# Mutational analysis of a minibinder against a Microbacteriaceae Dabb family protein

Target, the Dabb family protein: MTLRHVVAWKVAGDTEEERESLKEEFRDRLVALPSQIDVIRRFEVGLNDAGGADNFDVVLVSEFDDEDALHAYITHPVHQEVVAFVRANTVGRAGVDYTL

Starting minibinder, 88 residues: SEELFRKFFGEMFLSALLAAKAGGGSRKFMRAFYNKLKNFEGIDEEKMEEEFEKLFKEVENLDEEKLKEFLKENYGFTEEDFEDFFRQ

In silico complex, binder last:
Amino acid sequence: MTLRHVVAWKVAGDTEEERESLKEEFRDRLVALPSQIDVIRRFEVGLNDAGGADNFDVVLVSEFDDEDALHAYITHPVHQEVVAFVRANTVGRAGVDYTL
Amino acid sequence: SEELFRKFFGEMFLSALLAAKAGGGSRKFMRAFYNKLKNFEGIDEEKMEEEFEKLFKEVENLDEEKLKEFLKENYGFTEEDFEDFFRQ
Repeated sequence: MTLRHVVAWKVAGDTEEERESLKEEFRDRLVALPSQIDVIRRFEVGLNDAGGADNFDVVLVSEFDDEDALHAYITHPVHQEVVAFVRANTVGRAGVDYTL
Repeated sequence: SEELFRKFFGEMFLSALLAAKAGGGSRKFMRAFYNKLKNFEGIDEEKMEEEFEKLFKEVENLDEEKLKEFLKENYGFTEEDFEDFFRQ
């Protein structure tokens, strides 16, 4: 069984330059996770670079074997460090978790 | 509501604690948290910094289970709230 974890975020920032910088740092922190967290099966990070300002800024599409694997990711210390960054630098979140 | 207000503070505190443990600007995060609160009536800025620093020292080395107990007792922050906080 595969569990797909999809999250989109809207970054903070008052200027386009600040928001673009946050999007890049956001991506850099996210893409560093798969090599450190062995339960991750798929981990794709996208930045909104083709859509309008009403779109969210960053998307994560990830996959895990089951709910226990997702829970291990959620509670993993390296992931928790990224969550601190995320919570400090976003103003919106949308998440969908579904089975395949 | 009162419950939502308490969860708001629990999330803010947990965010500041995580940032401090990651080695980032922990005093900057605690200062920002304090700045949101200093506009409330009756807040002595110096005493509030002292109380926050004492609280931080008390909790910074707690393991996860004891941290969950602390957040539940002081902010009403459930285990489900804790998991949802990290569901990023």

The site comprised a helical stretch of the target from His79 to Asn89, neighbouring helical and loop residues, and strand residues including His5, Trp9, Arg93 and Asp97. All structures and binding outcomes were computed rather than measured. Each candidate was made from, and compared with, the best design so far, termed the parent sequence. The starting design could not be placed reliably on the target.

## The target's helical face

E3K and L18I, when placed in the starting design, shifted predicted binding very favorably. A defined complex emerged, with binder Ile18 in helix 1 resting against target Glu81 and Ala84, while binder Lys3 made no persistent contact. The branched isoleucine may have suited this helical surface, but the mutations were not tested separately. Both were carried forward.

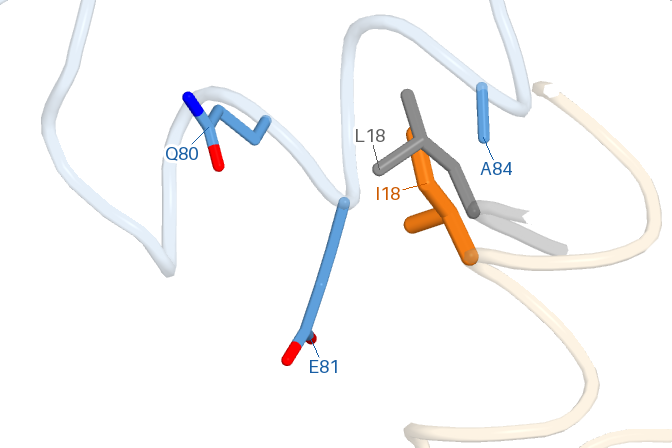
L18I with target Gln80, Glu81 and Ala84, showing the old side chain in gray, the new one in orange and target residues in blue. Only one of the repeated predictions is pictured each time, with dashes for its possible hydrogen bonds; only those that persist from model to model count as bonds in the text.

Our calculations indicated that G24E with F33W favored complex formation. In a binder loop, Gly24 had lacked a steady partner, whereas Glu24 formed a salt bridge with target Arg29. In helix 2, Trp33 lay against target Arg87 and Ala88, as the phenylalanine had. Binder Ser15 gained a hydrogen bond to the target Ala84 backbone and binder Lys28 paired with target Glu25, while binder Lys36 left target Ala12. Better charge complementarity plausibly contributed, and both mutations entered the parent sequence.

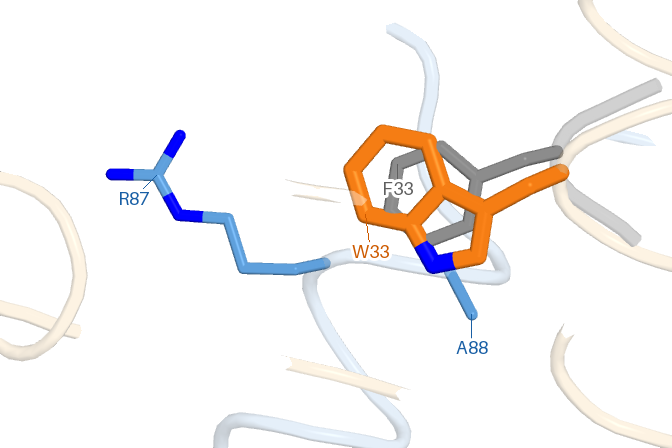
F33W with target Arg87 and Ala88.

Had F29D been adopted, the binder would have fallen far short of the parent sequence in predicted binding. Binder Phe29, in helix 2, had covered target Ala84 and Phe85; the aspartate instead met target Ala88 and hydrogen-bonded to Asn89. The binder's Gln88 backbone gained a bond to target Tyr73, but its Ala32 and Lys38 lost target Ala88 and Asp14, respectively. A small, charged group was probably a poor substitute for a ring on this nonpolar patch.

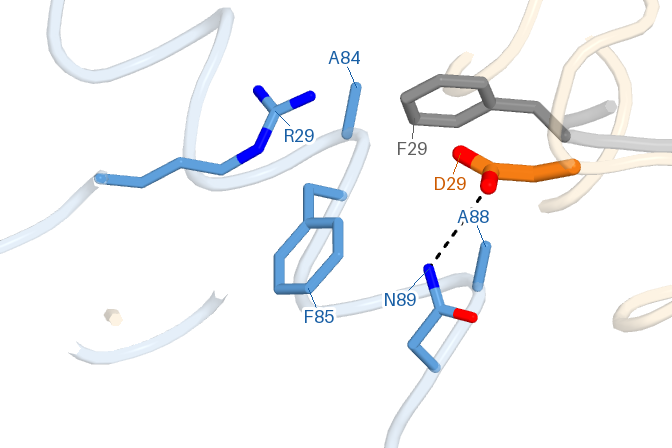
F29D with target Arg29, Ala84, Phe85, Ala88 and Asn89.

K28Y with F85W left a much weaker predicted binder. Binder Lys28 had formed a salt bridge with target Glu25, albeit near the like charge of target Arg29, whereas Tyr28 only grazed the surface. In helix 5, Trp85 preserved the contacts with target Val83 and Arg87, and binder Lys36 gained packing against target Ala88. The lost salt bridge was a possible cause, although a cost from the larger ring could not be excluded.

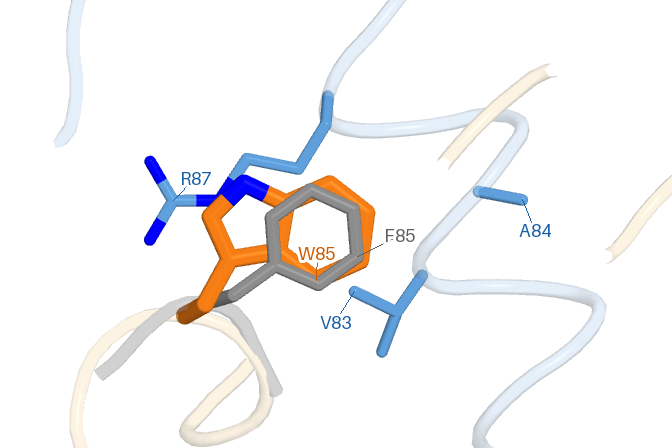
F85W with target Val83, Ala84 and Arg87.

Binding was modelled for E24Y, which hurt it severely. The salt bridge to target Arg29 gave way to glancing contact with target Arg29 and Glu81, and a new backbone hydrogen bond from binder Gln88 to target Tyr73 did not compensate. This single mutation suggested that negative charge served the loop better than aromatic bulk.

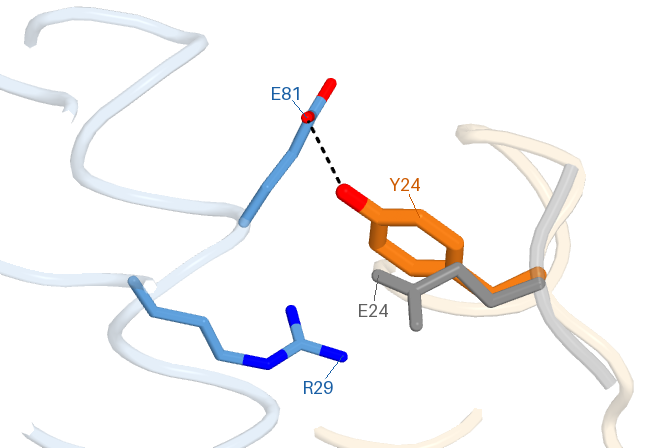
E24Y with target Arg29 and Glu81.

Carrying A19I and F29R, the binder was expected to bind far less readily. Binder Ala19 had only brushed target Ala84, and binder Phe29 had covered target Ala84 and Phe85; the candidate had no dependable placement. This agreed with the poor tolerance of charge seen with F29D, though crowding by isoleucine was also possible.

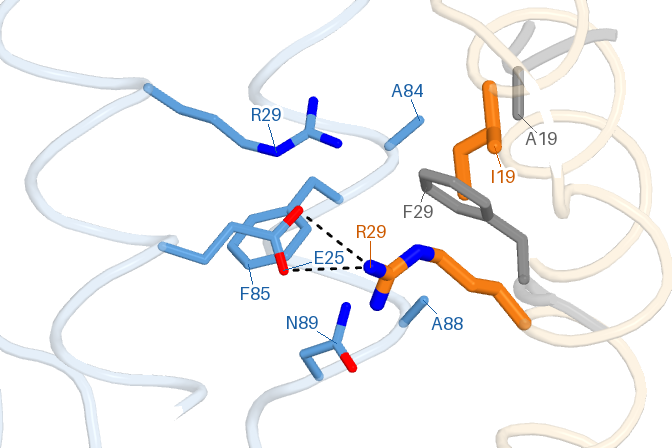
F29R and A19I with target Glu25, Arg29, Ala84, Phe85, Ala88 and Asn89.

## Binder helix 2 and the C-terminal segment

W33V and R87I, when placed in the parent sequence, shifted predicted binding very unfavorably. Binder Arg87 had lain against target Ile74, formed a salt bridge with Asp97 and bonded through its backbone to Arg93, while binder Trp33 had covered target Arg87 and Ala88. No reliable complex remained. The missing charge, the smaller side chain at position 33, or both could have been responsible.

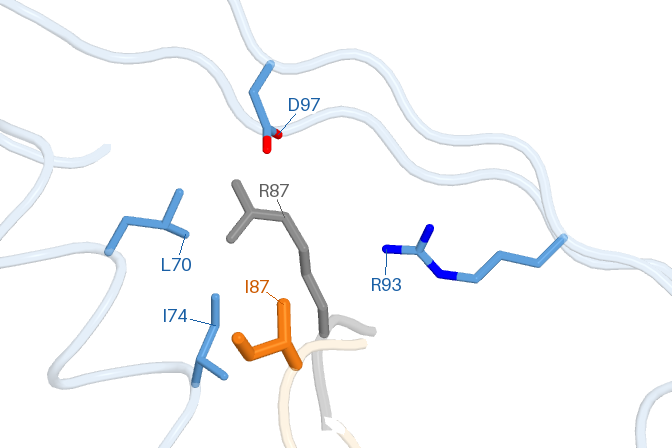
R87I with target Leu70, Ile74, Arg93 and Asp97.

Our calculations indicated that A32K with Q88R strongly disfavored complex formation. Binder Ala32 had sat against target Ala88. The terminal Gln88 had hydrogen-bonded to target Trp9 and Arg93, bonded through its backbone to His5 and His79, and packed against Val83 and Val86. The candidate lacked a well-defined binding mode, perhaps because long cationic side chains fitted poorly near the target's arginines.

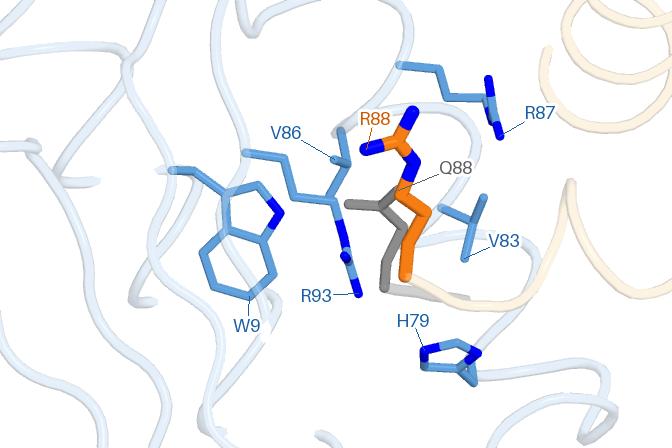
Q88R with target Trp9, His79, Val83, Val86, Arg87 and Arg93.

Had K36L gone ahead, the parent sequence would have been by far the better predicted binder. Binder Lys36, in helix 2, had hydrogen-bonded to the backbone of target Arg87 and Thr90, whereas leucine made no lasting contact. Its side chain cannot donate hydrogen bonds to backbone carbonyls, which probably contributed to the loss.

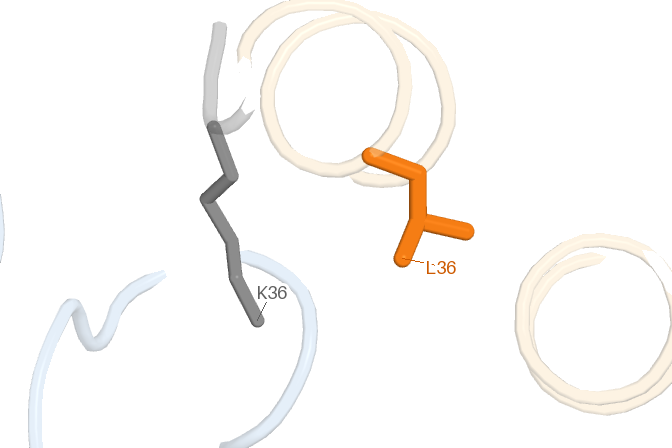
K36L, with the old binder laid onto the new pose and no target residue near enough to draw.

F85Y with Q88F left a much weaker binder in the calculations. Binder Tyr85 retained the contacts with target Val83 and Arg87. Binder Phe88 packed against target Trp9, Val86, Arg87 and Arg93 but made none of the glutamine's hydrogen bonds, and binder Ser15 lost its bond to target Ala84. Packing apparently could not replace the polar network, although the tyrosine may have shared the blame.

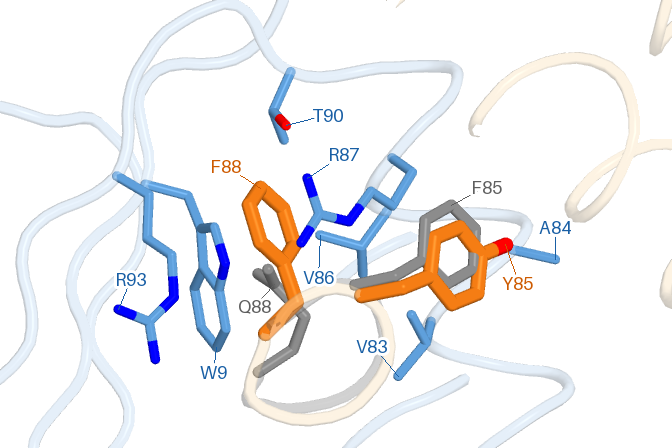
Q88F and F85Y with target Trp9, Val83, Ala84, Val86, Arg87, Thr90 and Arg93.

Binding was computed for K36W, which hurt it greatly. The parent's bonds to the backbone of target Arg87 and Thr90 gave way to a complex that could not be modelled with confidence. As with leucine, a hydrophobic residue seemed unable to stand in for the lysine's amino group.

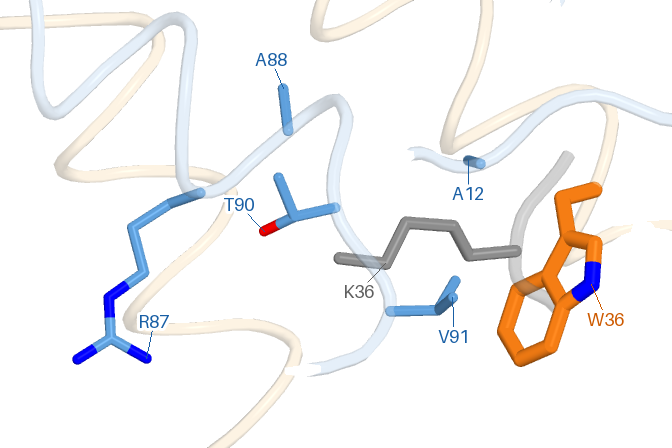
K36W, laid onto the earlier design's pose, with target Ala12, Arg87, Ala88, Thr90 and Val91.

With D84L and F85V, the binder was predicted to engage the target much less readily. Both original helix 5 residues had bonded through their backbones to target Arg87, and binder Phe85 had also packed against target Val83 and Arg87. No trustworthy pose was obtained. The original side chains may have helped to position that backbone, but their roles were not separated.

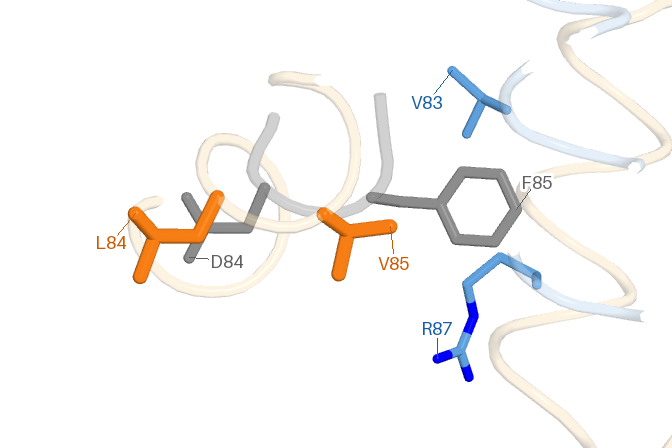
F85V and D84L with target Val83 and Arg87.

## Binder helices 1, 3 and 5

I18Y and F85Y, introduced into the parent sequence, shifted predicted binding unfavorably. Binder Tyr18 merely skimmed target Gln80, Glu81 and Ala84, losing the isoleucine's packing, while binder Tyr85 kept its packing but lost the backbone bond to target Arg87. Binder Ser15, Lys28 and Lys38 also lost their polar links to the target, suggesting a wider adjustment of the interface.

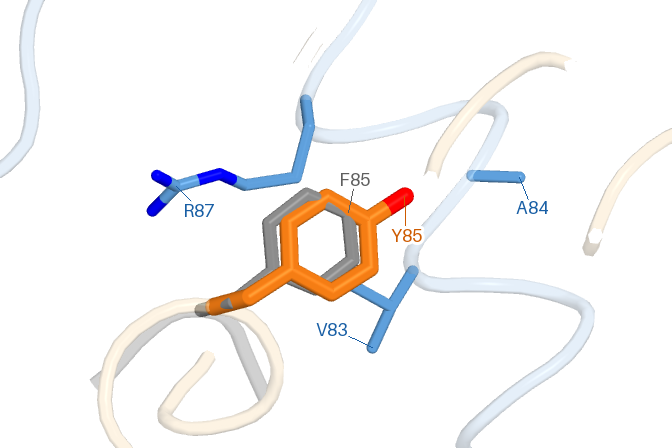
F85Y with target Val83, Ala84 and Arg87.

Our calculations indicated that E49F favored complex formation. Neither glutamate nor phenylalanine at this binder helix 3 position touched the target consistently, so the contacts did not explain the gain. The mutation was retained in the parent sequence.

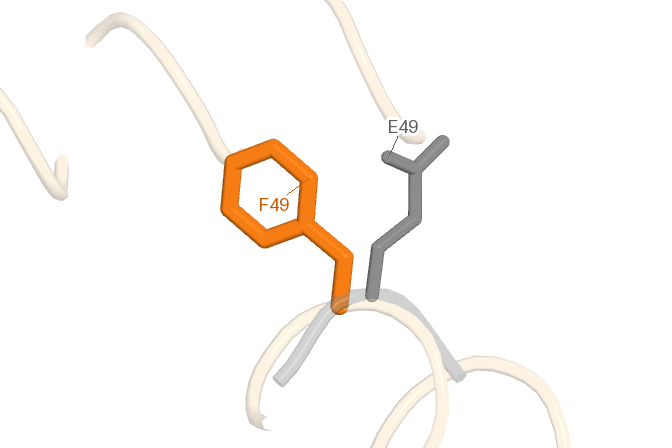
E49F, with no target residue near enough to draw.

Had W33F and F86L been adopted, the parent sequence would have remained the better predicted binder. Binder Phe33 still met target Arg87 and Ala88, but Leu86 in helix 5 reached only target Gln80, where phenylalanine had also reached Val83. Hydrogen bonds from binder Ser15 to target Ala84 and from binder Gln88 to target His5 disappeared. Reduced coverage of target Val83 was one plausible cause.

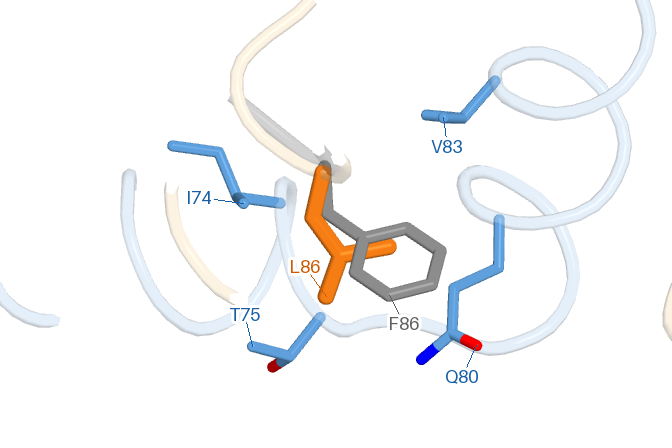
F86L with target Ile74, Thr75, Gln80 and Val83.

## The target's helix end and adjoining loops

K36R with F86N left a far weaker predicted binder. In this parent, binder Lys36 bonded to the backbone of target Arg87, Ala88 and Thr90; arginine kept the bonds except that to Ala88. Binder Asn86 made only marginal contact where phenylalanine had covered target Gln80 and Val83. Elsewhere in the binder, Ser15 lost its bond to target Ala84, Glu24 approached the like charge of target Glu81, and Gln88 gained a backbone bond to target Tyr73. The lost aromatic packing may have mattered, but neither mutation was isolated.

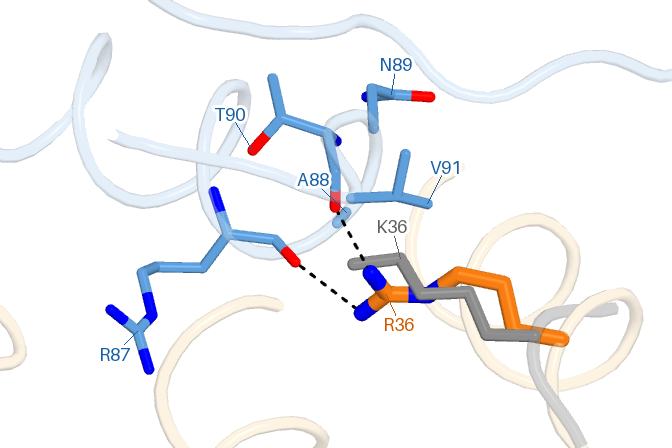
K36R with target Arg87, Ala88, Asn89, Thr90 and Val91.

Binding was modelled for K36T with K38N, which hurt it severely. Binder Thr36 lost the bonds to the target backbone, and Asn38, in the following loop, lost the salt bridge with target Asp14. Neither kept a steady contact, suggesting that short, neutral polar groups lacked the necessary reach or charge.

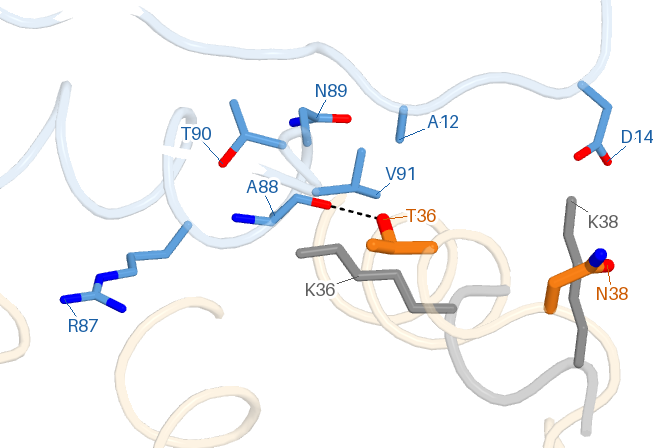
K36T and K38N with target Ala12, Asp14 and Arg87 through Val91.

## The resulting interface

The best design combined E3K, L18I, G24E, F33W and E49F. It had a confidently modelled interface and far better predicted binding than the starting design.

Final sequence: SEKLFRKFFGEMFLSALIAAKAGEGSRKFMRAWYNKLKNFEGIDEEKMFEEFEKLFKEVENLDEEKLKEFLKENYGFTEEDFEDFFRQ

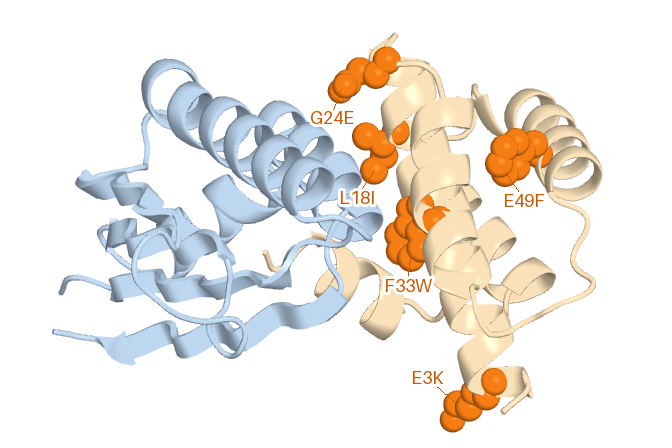
The final complex, with the target in pale blue, the binder in pale orange and side chains that differ from the start as orange spheres.

The predictions favored a binder that covered the target helix from Gln80 to Ala88 with nonpolar side chains: isoleucine at binder position 18, alanine at 32, tryptophan at 33 and phenylalanine at 29, 85 and 86. Around this patch they favored complementary charges, with binder Glu11, Glu24, Lys38 and Arg87 facing target Arg87, Arg29, Asp14 and Asp97, respectively. Hydrogen bonds completed the interface, from binder Ser15 and Lys36 to the target backbone and from binder Gln88 to target His5, Trp9 and His79.

Single mutations gave the clearest guidance on what to avoid in the binder: aspartate at 29, tyrosine in place of the acid at 24, and hydrophobic residues at 36. With less certainty, because the mutations came in pairs, the predictions also disfavored replacing binder Phe85, shrinking Phe86, or giving up the polar contacts of Lys38, Arg87 and Gln88.